# Sixteen-residue strands need not apply: shaping a minibinder for a tRNA methyltransferase

The surface covered by this binder lies mostly near the target's N-terminus, where short strands and loops sit beside a helix. It offers exposed backbone, patches of leucine and phenylalanine, and charges of both signs. The target is tRNA1(Val) (adenine(37)-N6)-methyltransferase from *Yersinia pseudotuberculosis* serotype O:3.

Target sequence: MVTNVGEQLKKQPVLRGGGFTFKQFFVAHDRCAMKVGTDGVLLGAWVPVLHARRVLDIGCGSGLIALMIAQRSLPQVQIDGVELEPAAAQQASSNVELSPWAERIHIHQQDIHQFAENHPHQYDLIVSNPPYFAPAIACRDEARDTARYTGSLTHDTLLNCAEKLITEDGMFCVVLPHELGIEFARLAGQQGWFVRCQVDIRDRPGKPLHRMLLTLSRQAGETVYQHLALRQSEGVYSPEFCQLISDFYLNY

Starting minibinder, 67 residues: DDDDKWKRKRIYVKKGGKSYVAQLALRKKIAMVNLYDLDTGKGLFFEFEDVDEDFTEEDIKELIKLL

Here is the predicted structure of the unmutated complex.
């Protein structure tokens, strides 16, 4: 509904929507199924960007993680986001075009299987905050048709696509609920991936682990295990989480 | 060819002791604007059609009323 304030404007908007404000950029997410949340922020703030040159965000949604990586990376770093849902891809594109890094982030409305066929082994950093779905396919026929037409991802197909896209020395990083992260790491091992870093995450001391960050590689090596509590107490972010988000969240 | 590229700019506005940022992109008379208050975090995304003139600071001050 248009308000009477609109009658006083020299320029009348045809659309307006909400989002989430960061220190350097805004993410509109009113047309996305997934709004800006802690999982995306964790992944975007945490992934290793120091040596990245070509970055891929699989299922980029609103473009949140791609934008965060752009803020953290050198000006020559190129970032692609792939998103199948038309409204989300359009909103990601708008968020990118309005950001300080529009020239080096590219959003593709495309099926990730098709994207992988056209971009073999081109990315040295791949990130994904995948939607949760059961480790097993919900039903055989729907999963097969969905993978072919809509690009719904199982963990197995995500790992397969990432393998086709990643460079020999590249890193593949994900955020997942903790118990699903354990199973994802097991599946990844079955497909020739090695866990190089695992961060176990809890809300605060005394609470159960509820999230996991993983860095995967095609190259064997030692696994670094780390822990993170988001808060030191109820309502108070921990120093470690503040360090991750201080360049992003207002007032931190 | 130049009409096919987004022309971007940022306008910083102070109003009532608060700081605002408008991030703008214009292409083929379509304009997109992210407008946000750096103190409170309130923000909105706007889209405009049939834009014949660039946005001024005064245009942004009018949009701030909608936050």
């Amino acid at each position: 509904m248009v308000t009477n304030v609109g009658e006083q404007l020299k320029k009348q908007p045809v659309l307006r929507g909400g989002g989430f404000t960061f220190k350097q950029f805004f993410v509109a997410h009113d047309r996305c199924a997934m709004k800006v949340g802690t999982d995306g922020v964790l992944l975007g703030a945490w992934v290793p960007v120091l040596h990245a040159r070509r970055v891929l965000d699989i299922g980029c949604g609103s473009g949140l993680i791609a934008l965060m990586i752009a803020q953290r990376s050198l000006p020559q770093v190129q970032i692609d986001g792939v998103e199948l849902e038309p409204a989300a891809a359009q909103q990601a594109s708008s968020n990118v075009e309005l950001s300080p890094w529009a020239e080096r982030i590219h959003i593709h409305q495309q099926d990730i299987h098709q994207f992988a066929e056209n971009h073999p082994h081109q990315y040295d950093l791949i990130v994904s905050n995948p939607p949760y779905f059961a480790p097993a396919i919900a039903c055989r026929d729907e999963a097969r048709d969905t993978a072919r037409y809509t690009g719904s991802l199982t963990h197995d197909t995500l790992l397969n696509c990432a393998e086709k896209l990643i460079t020999e020395d590249g890193m593949f990083c994900v955020v997942l609920p903790h118990e699903l992260g354990i199973e994802f790491a097991r599946l990844a091992g079955q497909q020739g991936w090695f866990v190089r870093c695992q961060v176990d995450i809890r809300d605060r001391p005394g609470k159960p682990l509820h999230r996991m960050l993983l860095t995967l590689s095609r190259q064997a090596g030692e696994t670094v295990y780390q822990h993170l509590a988001l808060r030191q107490s109820e309502g108070v972010y921990s120093p470690e989480f503040c360090q991750l988000i201080s360049d992003f969240y207002l007032n931190y | 060819d130049d009409d096919d590229k987004w022309k971007r700019k940022r306008i910083y506005v102070k109003k009532g002791g608060k700081s605002y940022v408008a991030q703008l992109a214009l292409r083929k008379k379509i304009a997109m604007v992210n407008l946000y208050d750096l103190d409170t975090g309130k923000g909105l995304f706007f889209e405009f059609e049939d834009v014949d003139e660039d946005f001024t600071e005064e245009d942004i001050k009018e949009l701030i009323k909608l936050l």

All structures and binding outcomes here are computed, not measured in the lab.

At the start, the binder's fourth strand, including Phe45 and Glu47, forms backbone hydrogen bonds with the target's Val14, Leu15 and Gly17. On either side, binder Arg8 makes salt bridges to target Glu97 and Glu103, and binder Asp59 makes one to target Lys11. Each step mutates the working design, meaning the best binder so far.

## 1. How does Arg10→Lys/Glu53→Met/Leu66→Trp alter recognition of the target?

Predicted recognition worsens sharply. All three original residues are peripheral: Arg10, in the first strand, grazes target Gln24 and Pro100, the loop residue Glu53 brushes target Lys11, and Leu66, in the helix, just reaches target Leu9 and Arg16. The variant has no reliable placement, and such light contacts don't explain why.

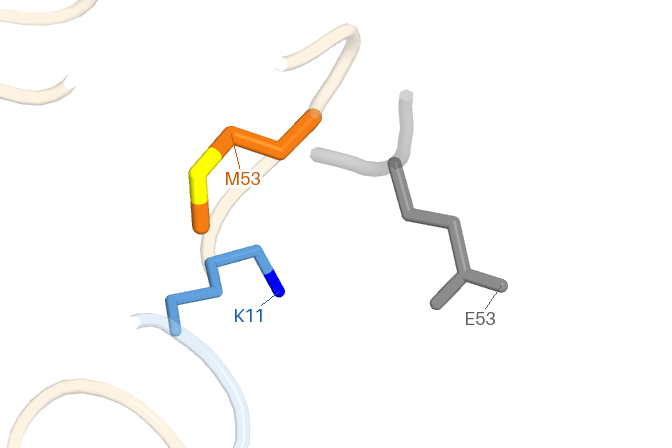
Glu53→Met near target Lys11, overlaid on the earlier pose, with the old side chain gray, the new one orange and target residues blue. In every panel, a dashed line is a polar contact in that particular model; the description keeps to bonds found in a majority of the models.

## 2. Compared with the working design, does Trp6→Asn/Arg8→Trp/Leu38→Met improve binding?

No, predicted binding declines steeply. Trp6, in a loop, rests against target Glu97, Arg8 pairs with that same glutamate and Glu103, and Leu38 only skims target Lys23 and Leu250. Tryptophan cannot replace Arg8's charge, which may be why no dependable complex emerges, though the other mutations could contribute.

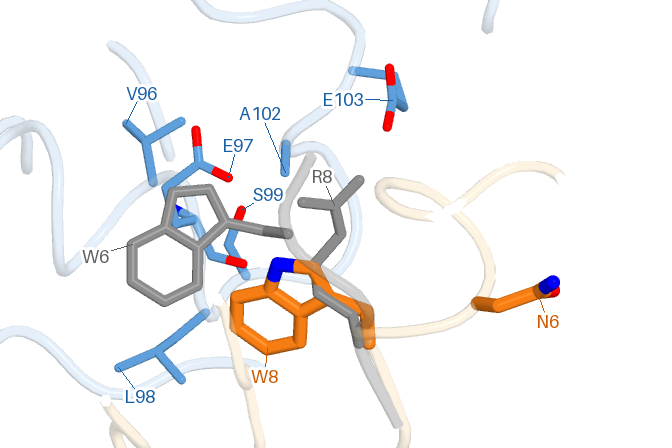
Arg8→Trp and Trp6→Asn on the earlier pose, near target Glu97, Ala102 and Glu103.

## 3. Does Arg8→Tyr/Arg10→Ile/Glu62→Met gain or lose affinity?

It loses a great deal of predicted affinity, and its position becomes uncertain. Alongside the two arginines, it replaces Glu62, a helix residue lying against target Leu9. Both variants lacking Arg8 fare badly, suggesting that the target's acidic pair needs a positive partner, although neither isolates that mutation.

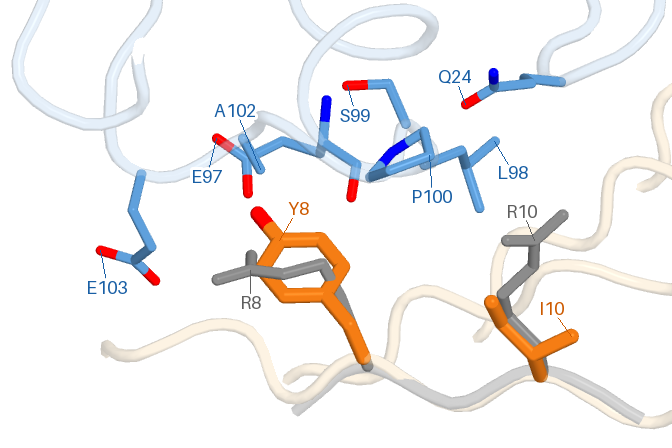
Arg8→Tyr and Arg10→Ile on the earlier pose, near target Gln24, Glu97, Pro100 and Glu103.

## 4. Should we expect Arg10→Ile/Leu38→Val to improve the binder?

No, expect a decline. Ile10 makes no consistent contact with the target, and Val38 still grazes target Leu250 but no longer reaches Lys23. Elsewhere, binder Arg8 loses its salt bridge to target Glu103, and binder Tyr36 leaves target Phe26. Changes at the rim seem able to loosen more central contacts.

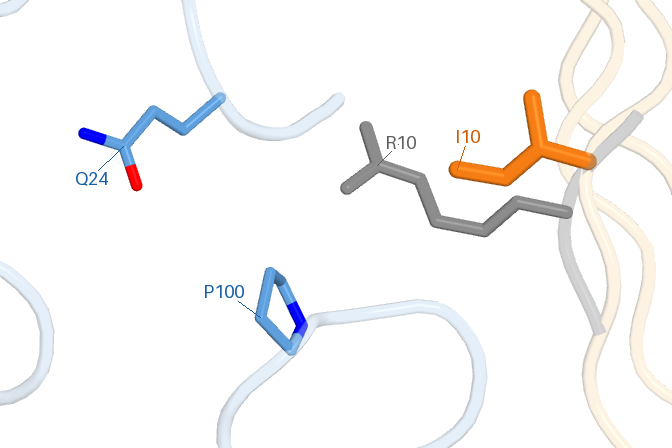
Arg10→Ile beside target Gln24 and Pro100.

## 5. Does Leu24→Arg/Tyr36→Phe/Glu62→Ala leave binding unchanged?

No, predicted binding goes up, and this becomes the working design. Phe36, in the third strand, keeps the tyrosine's contacts with target Thr21 and Phe26, so the hydroxyl looks dispensable. Arg24, in the second strand, grazes target Leu98 as leucine did, while Ala62 touches target Leu9 more lightly than glutamate did. Removing polar groups near hydrophobic residues may help, but the contacts single out no cause.

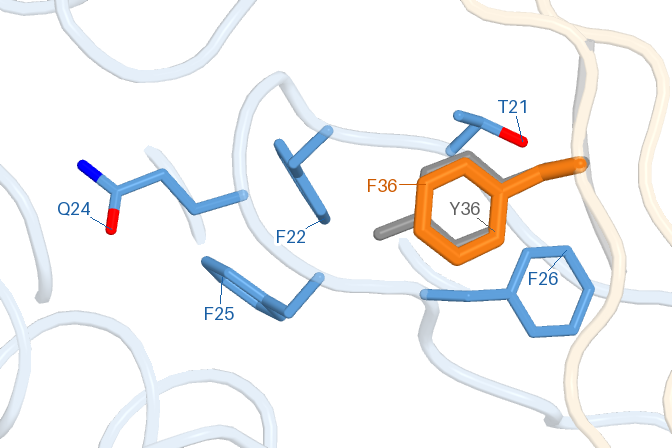
Tyr36→Phe among target Thr21, Phe25 and Phe26.

## 6. Is Leu44→Lys/Glu53→Asp worth pursuing?

No, it is predicted to bind far worse, with no trustworthy arrangement on the target. Leu44, in the fourth strand, lightly touches target Arg16, Gly17, Gly18 and Phe26. Lysine brings a positive charge toward that arginine, while aspartate shortens the acidic side chain near target Lys11. This pair alone cannot tell us which matters.

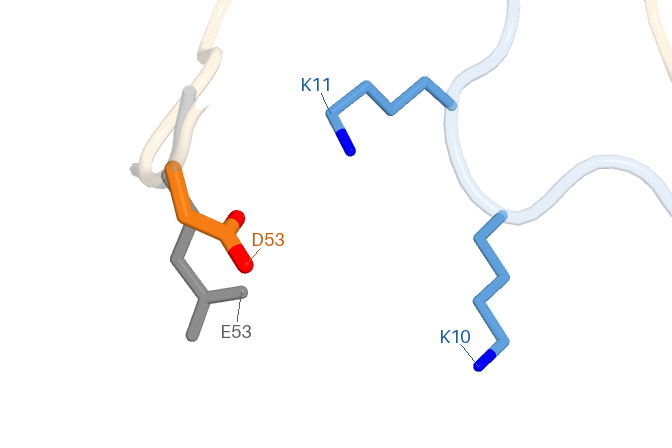
Glu53→Asp near target Lys10 and Lys11.

## 7. What does Arg10→Leu/Met32→Ser/Glu53→Arg do to recognition?

Modelled recognition becomes much worse, and the binder has no well-defined position. Met32, in the third strand, normally lies against Ser94 and Leu98 of the target's helix, and serine is probably too small and polar to substitute. Arg53 also reverses a charge near target Lys11, offering a second possible cause.

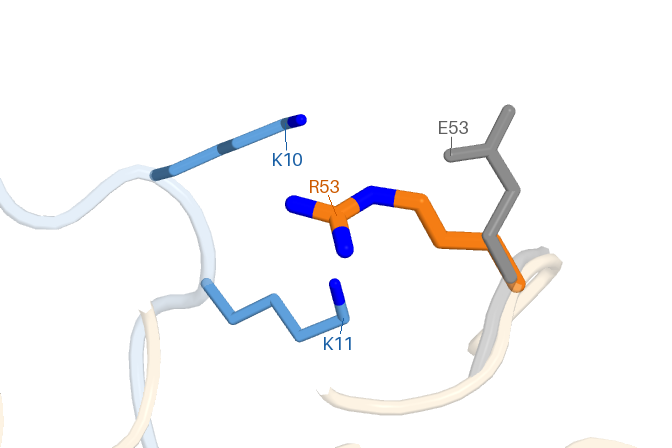
Glu53→Arg on the earlier pose, near target Lys10 and Lys11.

## 8. Does Phe45→Trp/Glu49→Gln bind better than the working design?

No, predicted binding falls a long way, leaving the placement unresolved. Phe45 nestles among target Leu15, Ala28, Ser94 and Leu98 while its backbone bonds to Gly17. A larger ring may not fit without disturbing that pairing. However, Glu49, a loop residue against target Val14, changes too, so crowding remains an inference.

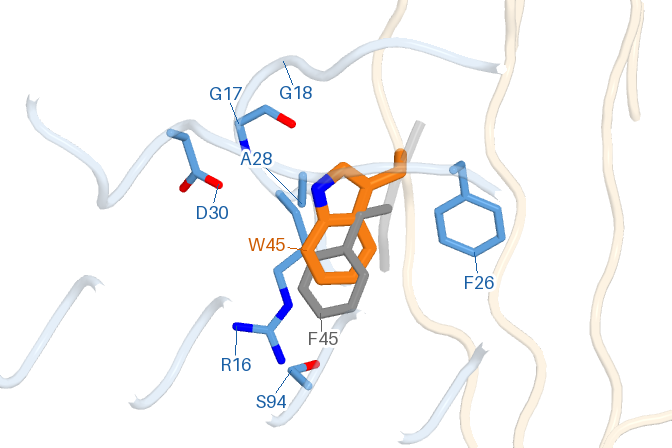
Phe45→Trp near target Gly17, Phe26, Ala28 and Ser94.

## 9. Is affinity gained or lost with Met32→Val/Phe48→Asp?

Much of the predicted affinity is lost, and no convincing complex forms. Phe48, in the fourth strand, covers target Lys11, Gln12 and Pro13, a broad contact that a small, charged aspartate is unlikely to reproduce. Valine keeps position 32 hydrophobic but has less reach toward the target's helix. Either could be costly.

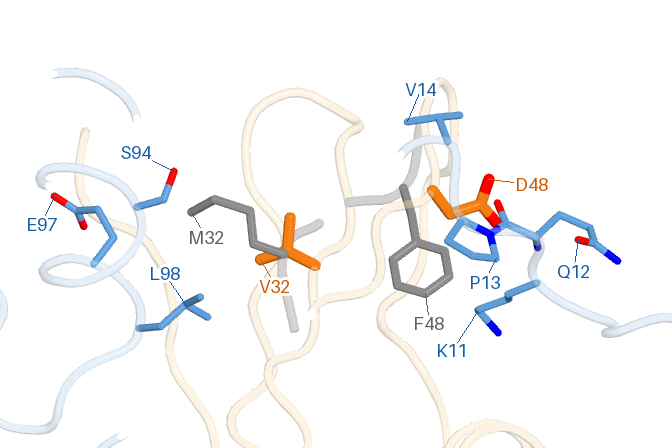
Phe48→Asp and Met32→Val on the earlier pose, with target Lys11, Gln12, Pro13, Ser94 and Leu98.

## 10. If we introduce Thr40→Val/Glu53→Pro, should the binder improve?

No, expect a large decline. Both original residues sit in loops, only brushing target Leu250 and Lys11 respectively, so their contacts hardly explain the variant's uncertain placement. Every variant replacing Glu53 so far does badly, even with aspartate. Glutamate may support this loop, but it is never changed alone.

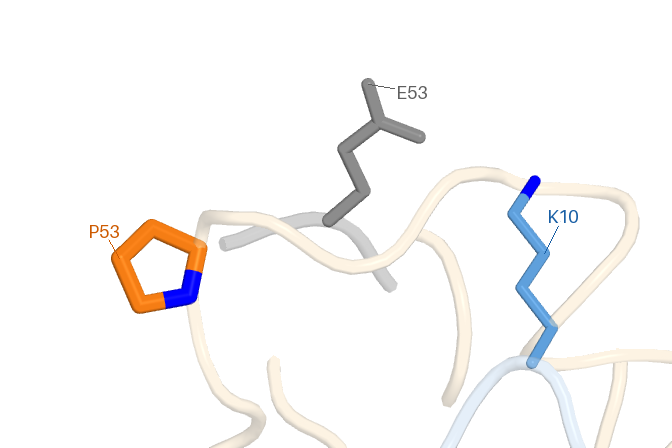
Glu53→Pro on the earlier pose, near target Lys10.

## 11. Does binding stay the same with Arg10→Phe/Leu44→Asn?

No, computed binding drops heavily, and the complex is poorly defined. Arg10 only grazes target Gln24, and Leu44 has just its light contacts around target Arg16, which leaves the drop unexplained. Asparagine generally suits strands less well than leucine, so one possibility is that it unsettles the binder's pairing strand.

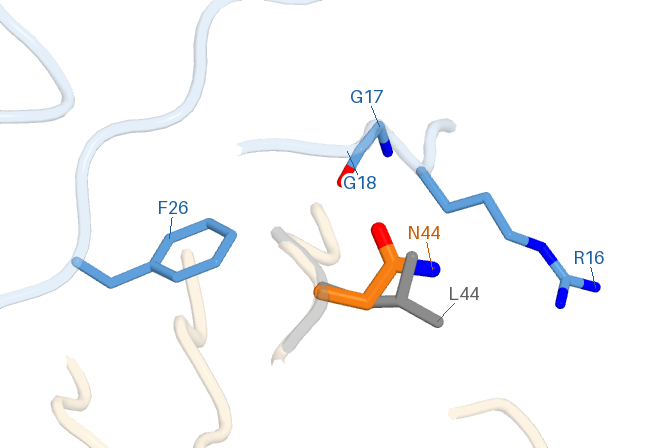
Leu44→Asn on the earlier pose, near target Arg16, Gly17, Gly18 and Phe26.

## 12. Is Arg10→Tyr/Leu38→Met/Phe46→Tyr worth taking further?

No, it is predicted to bind much more weakly and finds no dependable position. Arg10 and Leu38 make only glancing contacts, whereas Phe46, in the fourth strand, lies against target Pro13 and Arg16. An added hydroxyl might be awkward there, but a second new ring, at position 10, clouds the interpretation.

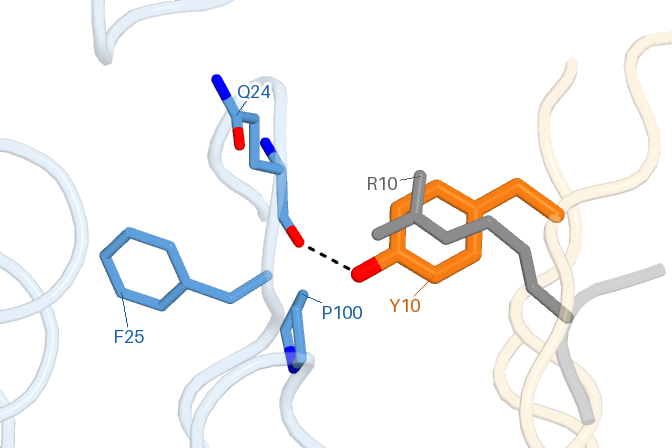
Arg10→Tyr near target Gln24, Phe25 and Pro100.

## 13. How does Arg10→Gln/Leu44→Lys change recognition?

Predicted recognition improves, and both mutations join the working design. Gln10 grazes target Pro100 instead of Gln24. Lys44 sits close to target Arg16, a pairing of like charges that would normally be unfavorable. Elsewhere, binder Asn34 gains a hydrogen bond to the backbone of target Phe26, and binder Phe45 settles against target Gly17, suggesting a slightly altered fit.

Lys44 also appears in step 6, so it is not harmful in every setting. That shifts suspicion toward Glu53→Asp, without showing that lysine itself helps.

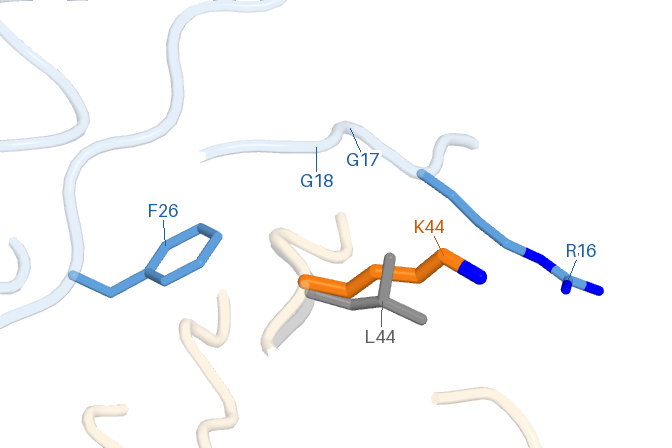
Leu44→Lys beside target Arg16, Gly17, Gly18 and Phe26.

## 14. Does Thr40→Leu/Glu47→Val improve on the working design?

No, predicted binding declines severely, with no reliable placement. Thr40 only skims target Leu250, but Glu47 lies against target Val14 and Leu15 and bonds to their backbone. Valine suits strands and could in principle keep those bonds, so the cause may lie in the lost glutamate side chain or the altered loop at position 40.

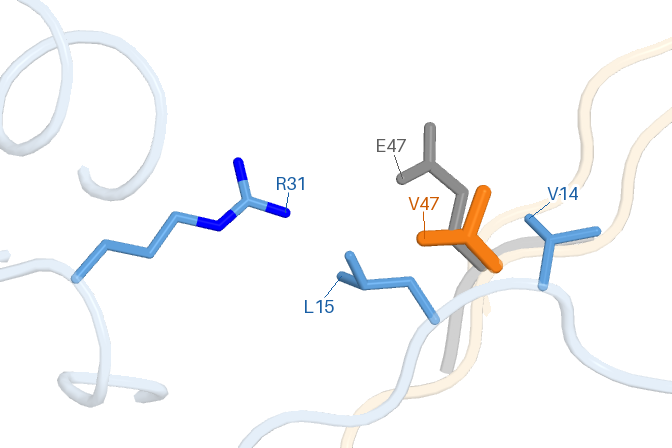
Glu47→Val on the earlier pose, near target Val14, Leu15 and Arg31.

## 15. Does the Glu47→Met/Asp59→Asn variant gain or lose affinity?

It loses substantial predicted affinity. Met47 keeps the backbone bonds and the contact with target Leu15, but no longer rests on Val14. In the helix, neutral Asn59 gives up the salt bridge to target Lys11 and merely brushes Leu9.

Binder Phe48 gains a contact with target Leu9, but binder Phe55, Phe45 and Ala25 lose theirs with target Lys11, Gly17 and Leu98, respectively. The weakened hold on Lys11 is a plausible cause, and strand pairing alone seems insufficient.

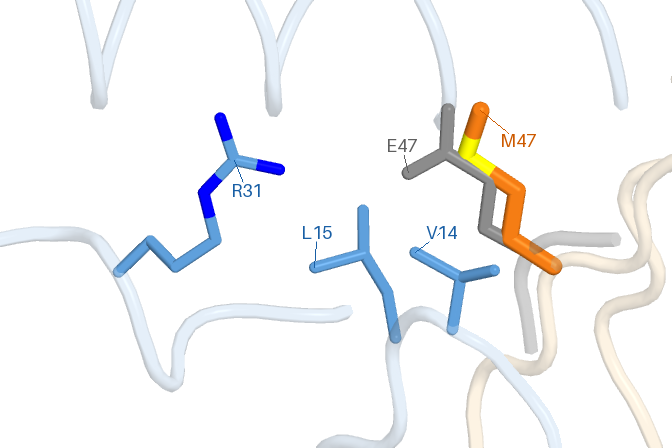
Glu47→Met beside target Val14, Leu15 and Arg31.

## 16. Should Arg24→Ile/Asn34→Ala make a better binder?

Yes, improvement is expected, and both mutations are kept. Ile24 grazes target Leu98 much as arginine did. Ala34, in the third strand, still touches target Phe26 but loses the hydrogen bond and the contact with Leu98. Binder Gln23 and Ala25 also lose contact with that leucine, and binder Phe45 with target Gly17.

These losses don't explain the gain. Nonpolar side chains may suit this hydrophobic patch, or may favor the binder's own fold.

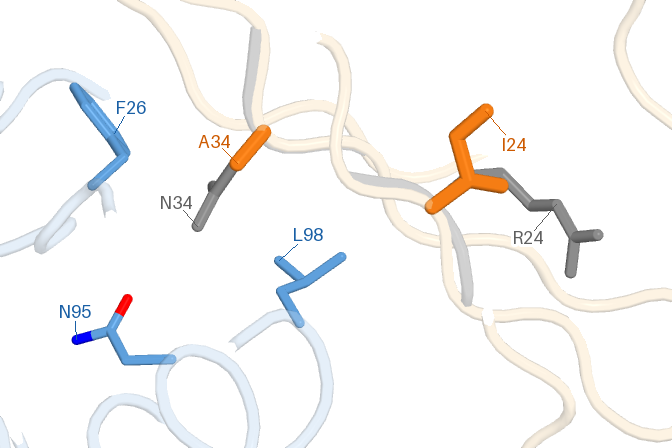
Asn34→Ala and Arg24→Ile near target Phe26, Asn95 and Leu98.

## What this target wants

The design from step 16 is the best overall, with a confidently modelled interface and far better predicted binding than the start. It carries Arg10→Gln/Leu24→Ile/Asn34→Ala/Tyr36→Phe/Leu44→Lys/Glu62→Ala.

Final sequence: DDDDKWKRKQIYVKKGGKSYVAQIALRKKIAMVALFDLDTGKGKFFEFEDVDEDFTEEDIKALIKLL

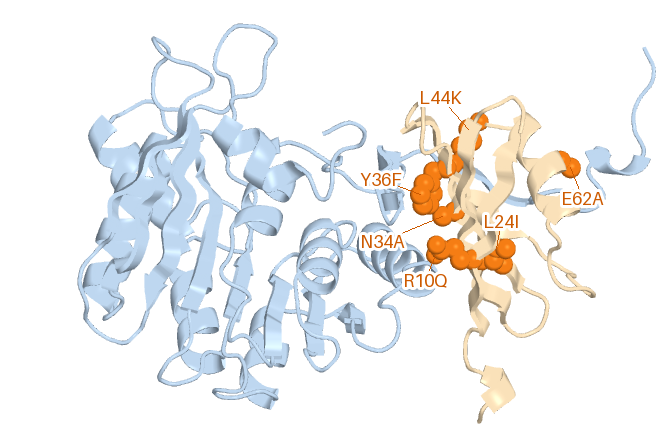
The final complex, with the target pale blue, the binder pale orange and side chains that differ from the start as orange spheres.

The predictions favor an intact fourth strand, bonded to the backbone of target Val14, Leu15 and Gly17, with phenylalanines at binder positions 45, 46 and 48 and glutamate at 47. They also favor complementary charges on the flanks: binder Arg8 for target Glu97 and Glu103, and binder Asp59 for target Lys11.

Around that core, the favored side chains are mostly nonpolar. Binder Met32 reaches the target's helix, Ala34 and Phe36 meet target Phe26, and Ala62, Leu63 and Leu66 cover target Leu9. Position 10 accepts glutamine, while every variant with a hydrophobic residue there fares worse.

The predictions argue against neutralizing the salt bridges, enlarging Phe45, shortening Met32, making position 48 acidic or replacing Glu53. Because every step combines mutations, these are patterns across variants, and no single residue's contribution is established.